# Mutating a minibinder against a DUF3562 domain-containing protein

The binder covered a mostly helical surface of its target, a DUF3562 domain-containing protein from Mycobacteriales. Phenylalanines and leucines formed a hydrophobic patch there, bordered by a short loop and by a cluster of arginines and glutamates.

Target sequence, possibly one domain of the protein: MAAKTEEQVFTEIETRLTAKFADLPPARVTTVIDVARRQFADSTIRDFVPLLVERRAEEELARQLADDSAI

Starting minibinder, 93 residues: SIRVEVNGVILEVGFVYDENGNPAIRYKVSAKGSDFQVIIDVVDDAKNNRFIIVLTDQEGGKASKISKDEDEQKRDAAELLQIALKEVRDELQ

The predicted pose of the binder on its target:
């Protein structure tokens, strides 16, 4: 049972979030994920980073979608 | 349990058992006035001579790491708690 690499996990996250936020441009989803990843770049304990990044990215994408819909 | 609040960040520390009956220390970090929370369980898996550090977010998403001994779990738990405190502080801004 080989563990997934961090990069494999983020590929799955990007796929999941792009599908969930299909009303947003895919490049915006990628950008939000990259910004969130940078916030954890210096963490030495890596096992939790994908979960934390996904949560932060989801919150920001939801906020952006709501902002786009409010007008 | 112990509850501390500083500048809208709430830390609650308590004792729980996981679904397998293993004892764990639970650190719950939350933002005052918000549903945002991060739960860190330091599980004593004594049967297997190890610790399991489990993080649970407010949506029930989980991640974990095995720590081989008490020294490693103290370092892992401390680092993760610092991360959780930062996440909650960022939520308040």
């Amino acid at each position: 049972m080989a563990a997934k690499t961090e990069e494999q996990v983020f590929t799955e996250i990007e796929t999941r979030l792009t599908a969930k936020f299909a009303d947003l441009p895919p490049a915006r989803v990628t950008t939000v994920i990259d910004v969130a990843r940078r916030q954890f770049a210096d963490s030495t304990i890596r096992d939790f980073v994908p979960l934390l990044v996904e949560r932060r990215a989801e919150e920001e994408l939801a906020r952006q979608l709501a902002d786009d819909s409010a007008i | 349990s112990i509850r501390v609040e500083v500048n809208g960040v709430i830390l609650e520390v308590g004792f729980v058992y996981d679904e397998n009956g293993n004892p764990a220390i639970r650190y719950k970090v939350s933002a005052k006035g918000s549903d945002f929370q991060v739960i860190i369980d330091v599980v004593d898996d004594a049967k297997n001579n190890r610790f399991i550090i489990v993080l649970t977010d407010q949506e029930g998403g989980k991640a974990s790491k095995i720590s081989k001994d008490e020294d490693e779990q103290k370092r892992d738990a401390a680092e993760l708690l610092q991360i959780a405190l930062k996440e909650v502080r960022d939520e308040l801004q």

Structures and binding changes alike were computed by a predictive model, not measured.

At the start, target F48 lay among binder I53 and L55 on strand 5, A63 and K65 on strand 6, and L80 on the helix. Binder I83 touched target F40, while binder E79 hydrogen-bonded to the target loop at T44 and I45. Salt bridges joined binder D57 to target R55, and binder E87 and D90 to target R56.

Each mutant was built on the incumbent, the best design up to that point. Below, residues belong to the binder unless marked as the target's.

## 1. A63->V

A63->V appeared to compromise predicted binding severely. On strand 6, the methyl group of A63 had rested against target F48 and L51, and with valine the model could not place the binder reliably. The sheet probably approached the target too closely here to admit a branched side chain.

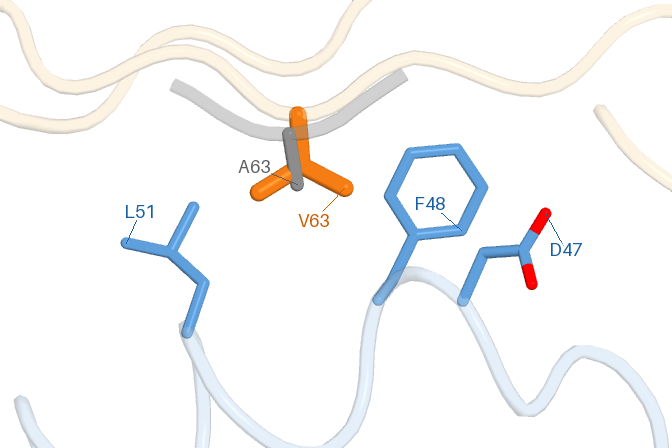
A63->V near target D47, F48 and L51, with the old side chain gray, the new one orange and target residues blue. The close-ups each come from a single predicted structure, whose polar contacts are dashed; the text follows the consensus of the predictions, so the two can differ.

## 2. L80->F

The model suggested that L80->F greatly hindered recognition of the target. L80 had met target F48 from the binder helix, whereas the mutant gave no trustworthy complex. Phenylalanine kept the position hydrophobic, so the likely difficulty was fitting a larger, rigid ring beside the target's own.

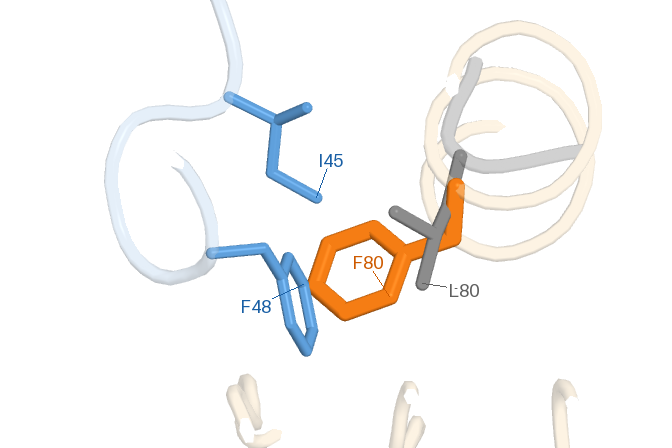
L80->F, overlaid on the incumbent's pose, with target I45 and F48.

## 3. K65->L and E79->Y

The predicted affinity of the K65->L, E79->Y mutant came out far behind the incumbent's. K65 on strand 6 had lain against target I45, D47 and F48, and E79 on the helix had hydrogen-bonded to target T44 and the loop backbone. The mutant's placement was uncertain. Losing a carboxylate suited to that loop may have mattered, but its effect could not be separated from that of shortening the lysine.

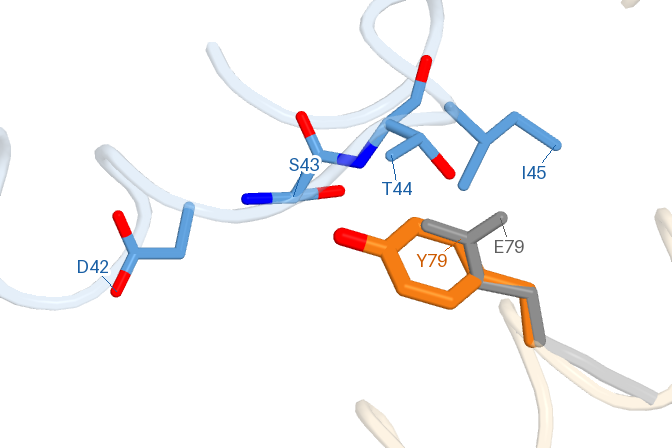
E79->Y, overlaid on the incumbent's pose, with target D42, S43, T44 and I45.

## 4. I83->L

In modelled binding, the I83->L mutant was improved. I83 on the helix had contacted target F40, and leucine kept that contact while also reaching target L52. Moving the branch one carbon outward apparently let the side chain span more of the hydrophobic patch.

Elsewhere, F36 met target R55, and E87 gained contact with target L52 and a salt bridge to target R55. D57 lost its own bridge to that arginine, and hydrogen bonds from Q58 to target E59 and from E79 to the target T44 backbone disappeared. This mutant became the incumbent.

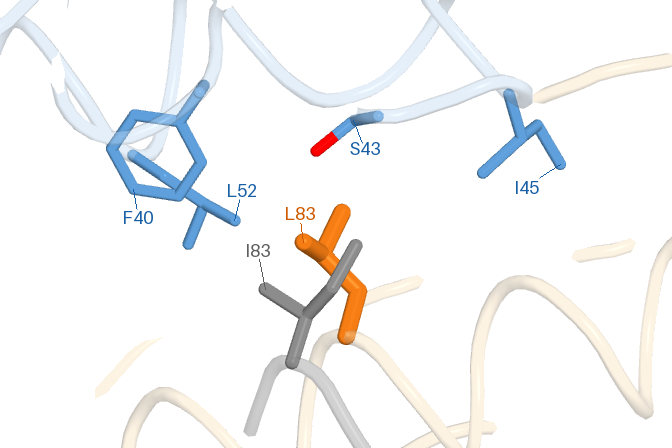
I83->L among target F40, S43, I45 and L52.

## 5. I53->M and E91->F

The computed interaction between the target and the I53->M, E91->F mutant benefited. Methionine on strand 5 touched target F48, as isoleucine had. On the helix, E91 had sat near the like-charged target E59, while F91 found no lasting partner. New contacts joined D57 to target R55, L83 to target I45 and K86 to target Q39. Relief of charge repulsion was a plausible cause, as was methionine's flexibility. Both mutations were carried forward.

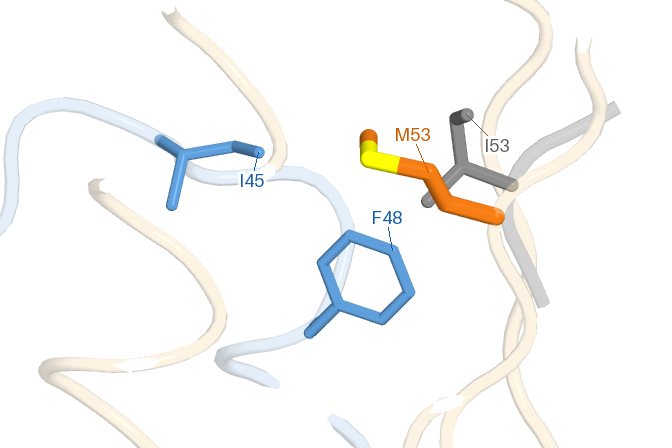
I53->M beside target I45 and F48.

## 6. Q58->T and L83->D

Together, Q58->T and L83->D appeared to weaken predicted binding sharply. Loop residue Q58 had only grazed target R55, and threonine made no steady contact. L83 had touched target F40, I45 and L52, of which aspartate kept only the last. Placing a charge against that nonpolar surface seemed the likelier cost, and new contacts from F36 to target E59 and from L55 to target L51 did not compensate.

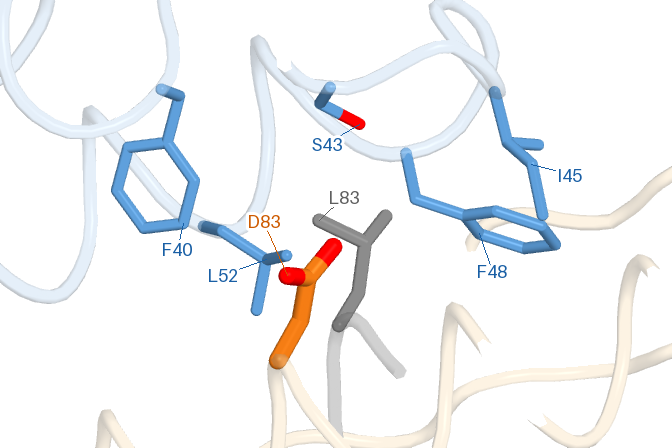
L83->D with target F40, S43, I45, F48 and L52.

## 7. L55->F and G61->I

The model indicated that L55->F with G61->I hindered recognition. In the incumbent, L55 on strand 5 contacted target F48, and phenylalanine extended this to target L51 and L52. Isoleucine on strand 6 settled against target L51, which G61 had hardly reached. The added contacts did not explain the decline, though L83 lost target I45, hinting that the extra bulk had shifted the fit.

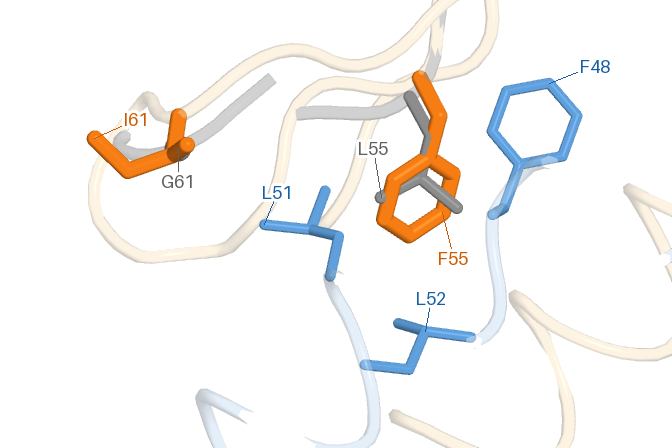
L55->F and G61->I with target F48, L51 and L52.

## 8. D57->L

Set against the incumbent, the D57->L mutant fell far behind in predicted affinity. D57 on strand 5 had lain against target R55, its salt-bridge partner in the starting design. No dependable arrangement emerged with leucine. A small acidic residue probably suited the neighboring arginine better than a nonpolar one.

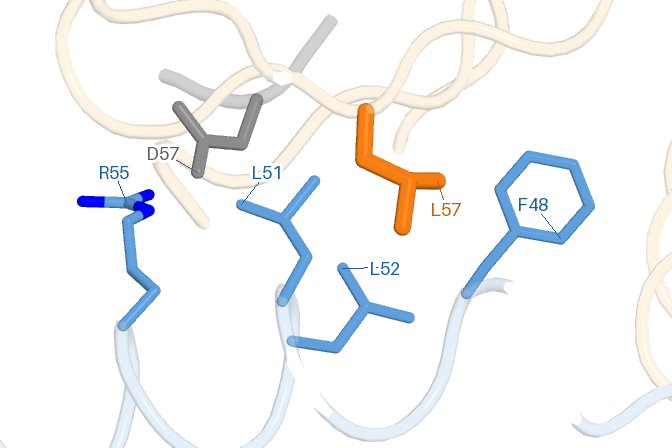
D57->L, overlaid on the incumbent's pose, with target F48, L51, L52 and R55.

## 9. D57->Q and L80->V

Modelled binding of the D57->Q, L80->V mutant was heavily impaired. Glutamine removed the charge beside target R55, and valine shortened the helix residue that had met target F48. The complex was too uncertain for new contacts to be read, and either mutation could have been responsible.

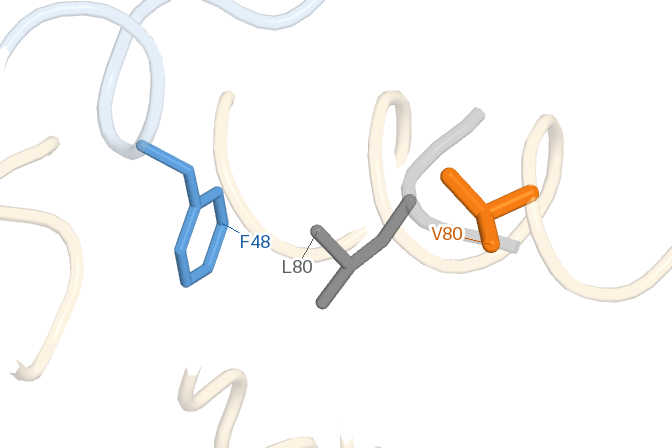
L80->V, overlaid on the incumbent's pose, with target F48.

## 10. F36->E and K62->V

The predicted interaction with the F36->E, K62->V mutant suffered badly. Loop residue F36 had only brushed target R55, and K62 on strand 6 had only brushed target L51, yet the model found no convincing way to seat the mutant. Such light contacts did not account for so large a loss.

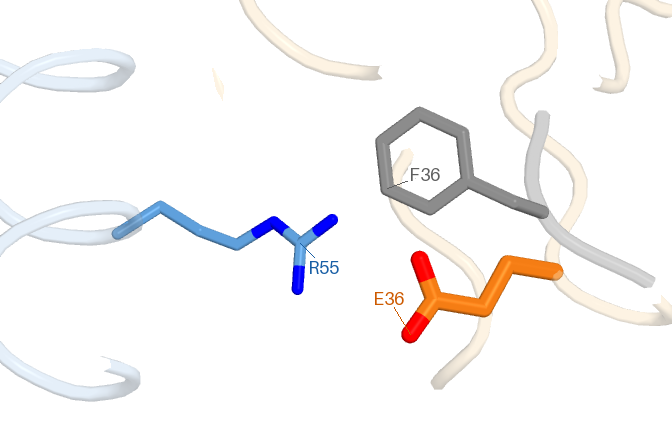
F36->E, overlaid on the incumbent's pose, with target R55.

## 11. L80->I and K86->E

In the calculations, L80->I with K86->E appeared to compromise binding greatly. On the helix, L80 had contacted target F48, and K86 had touched target Q39 and F40 while sitting near the positive target R56. Reversing that charge might have been expected to help, but the mutant had no well-defined binding position. Every substitution of L80 so far had accompanied a large loss, which suggested a need for leucine's shape without ruling out harm from K86->E.

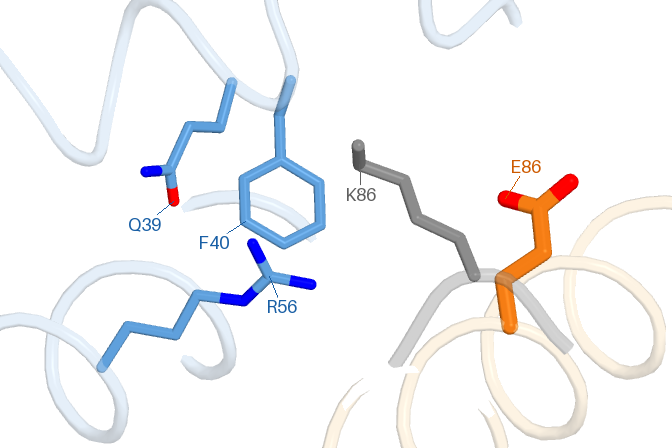
K86->E near target Q39, F40 and R56.

## 12. E59->Y

The model suggested that E59->Y hindered recognition of the target. The binder's E59, in a loop, had rested against target R55 while lying close to the target's own E59. Tyrosine only skimmed both, and L83 lost contact with target I45. Keeping an acid against the arginine was apparently worth more than removing the nearby repulsion.

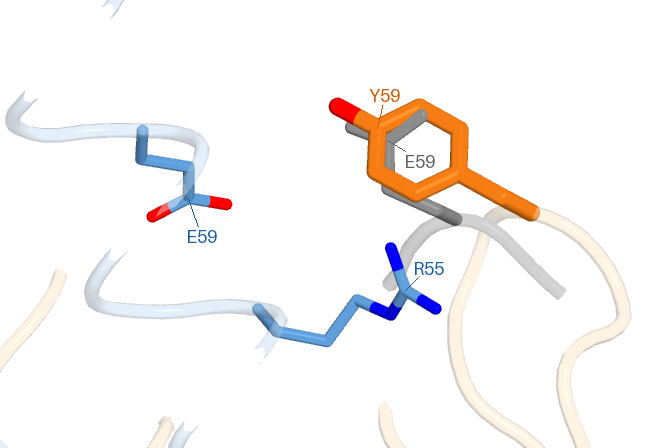
Binder E59->Y beside target R55 and E59.

## 13. E79->F and L80->V

The expected affinity of the E79->F, L80->V mutant trailed the incumbent's by a wide margin. Phenylalanine touched target S43 and I45 but could not replace the hydrogen bond from E79 to target T44. Valine still reached target F48. Farther along the helix, L83 lost target I45 and K86 lost target Q39, so the pair may have unsettled the helix's fit as well as removing a polar anchor.

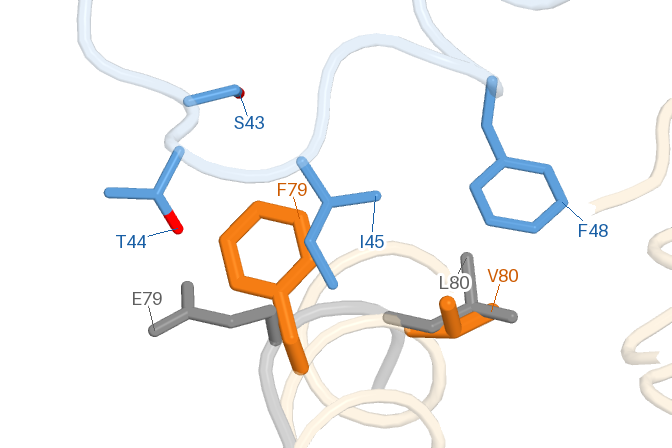
E79->F and L80->V with target S43, T44, I45 and F48.

## 14. V38->Y and G61->M

In predicted binding, the V38->Y, G61->M mutant was greatly improved. V38 on strand 4 had made no consistent contact, whereas tyrosine reached target L51, L52 and R55. Methionine on strand 6 remained, like glycine, at the fringe of target L51. The contacts pointed to the tyrosine, whose ring can cover both leucines and the flank of an arginine, although no mutant isolated it.

F36 also gained target E59, L55 gained target L51, and E79 recovered its hydrogen bond to the target T44 backbone. D57 no longer rested on target R55, nor K65 on target I45, and the two chains' E59 residues were no longer close. Both mutations entered the incumbent.

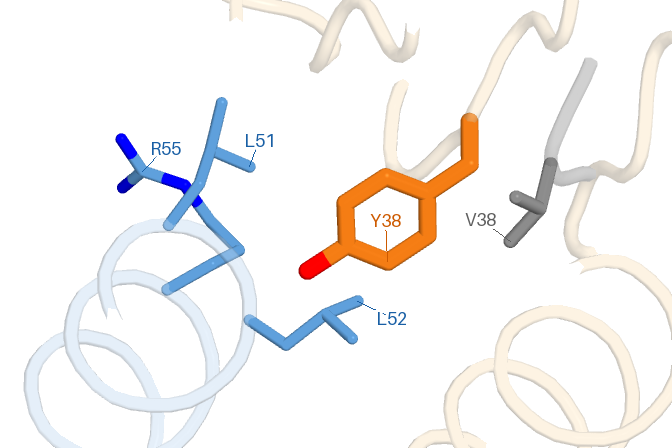
V38->Y with target L51, L52 and R55.

## 15. K65->V and D90->Y

The modelled interaction between the target and the K65->V, D90->Y mutant suffered. Valine on strand 6 preserved the contacts with target D47 and F48, but nearby A63 lost target L51. On the helix, tyrosine stayed against target R56 without the salt bridge that D90 had made. Either the altered sheet packing or the missing charge pair could have contributed.

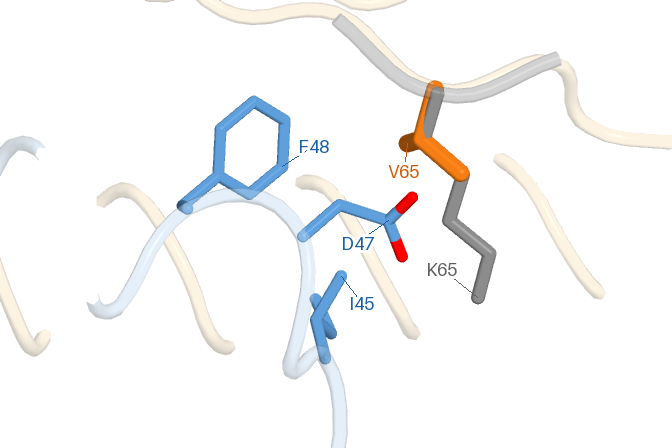
K65->V near target I45, D47 and F48.

## 16. S64->H and D90->W

S64->H with D90->W appeared roughly neutral for predicted binding. Histidine on strand 6, like serine, made only glancing contact with target D47 and F48. Tryptophan gave up the salt bridge but lay against target R56 and E59, and K86 was no longer close to that arginine. The bridge therefore seemed replaceable, perhaps because broader packing and less repulsion offset it. The incumbent was retained.

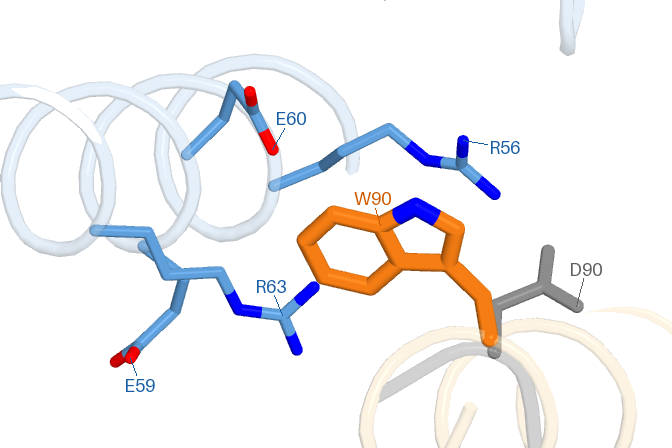
D90->W with target R56, E59, E60 and R63.

## 17. M53->I and S64->Q

The model suggested that M53->I with S64->Q left recognition about the same. Isoleucine on strand 5 contacted target F48 as methionine had, glutamine on strand 6 stayed marginal to target D47 and F48, and Q58 lost a hydrogen bond to target E59. Position 53 seemed to accept either hydrophobic residue. This hinted that E91->F had mattered more in mutant 5, though the backgrounds differed. Neither mutation was kept.

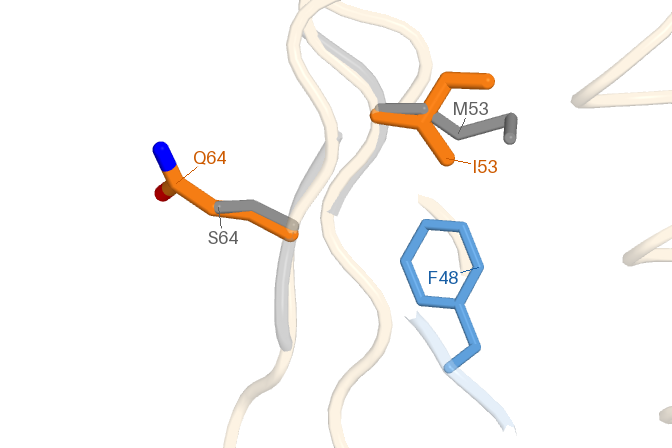
M53->I and S64->Q with target F48.

## The best design and what the target favored

Mutant 14 was the best overall, with predicted binding far better than the start's. It carried V38->Y, I53->M, G61->M, I83->L and E91->F. In its confidently modelled interface, F91 rested against target E59 and D57 formed a salt bridge with target R55.

Final sequence: SIRVEVNGVILEVGFVYDENGNPAIRYKVSAKGSDFQYIIDVVDDAKNNRFIMVLTDQEGMKASKISKDEDEQKRDAAELLQLALKEVRDFLQ

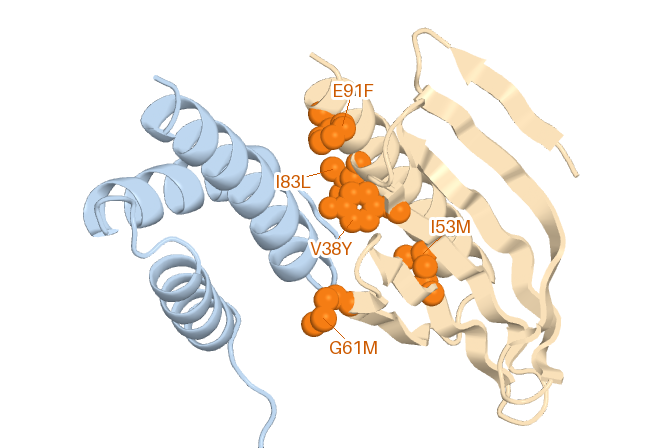
The final complex, with the target pale blue, the binder pale orange and side chains that differ from the start as orange spheres.

The predictions favored a closely fitted hydrophobic center. Around target F48, that meant a small alanine at binder position 63, leucines at 55 and 80, and methionine or isoleucine at 53. Leucine at 83 spanned target F40 and L52, and tyrosine at 38 extended the cover over target L51, L52 and R55.

At the rim, they favored acids at 57 and 59 beside target R55, and designs that kept a glutamate at 79 to hydrogen-bond with target T44. E87 and D90 paired with target R56, although the former was never varied and tryptophan was tolerated at 90. The best design also had no negative charge at 91, next to target E59.

The predictions argued most directly against extra bulk at 63 or 80 and against hydrophobic replacements for the acids at 57 and 59. Paired mutations also cautioned against a charge at 83, an aromatic ring at 79, valine or isoleucine at 80, and shorter nonpolar residues at 65. Larger side chains seemed most welcome where they reached the target from a previously idle position and left the fit around target F48 intact.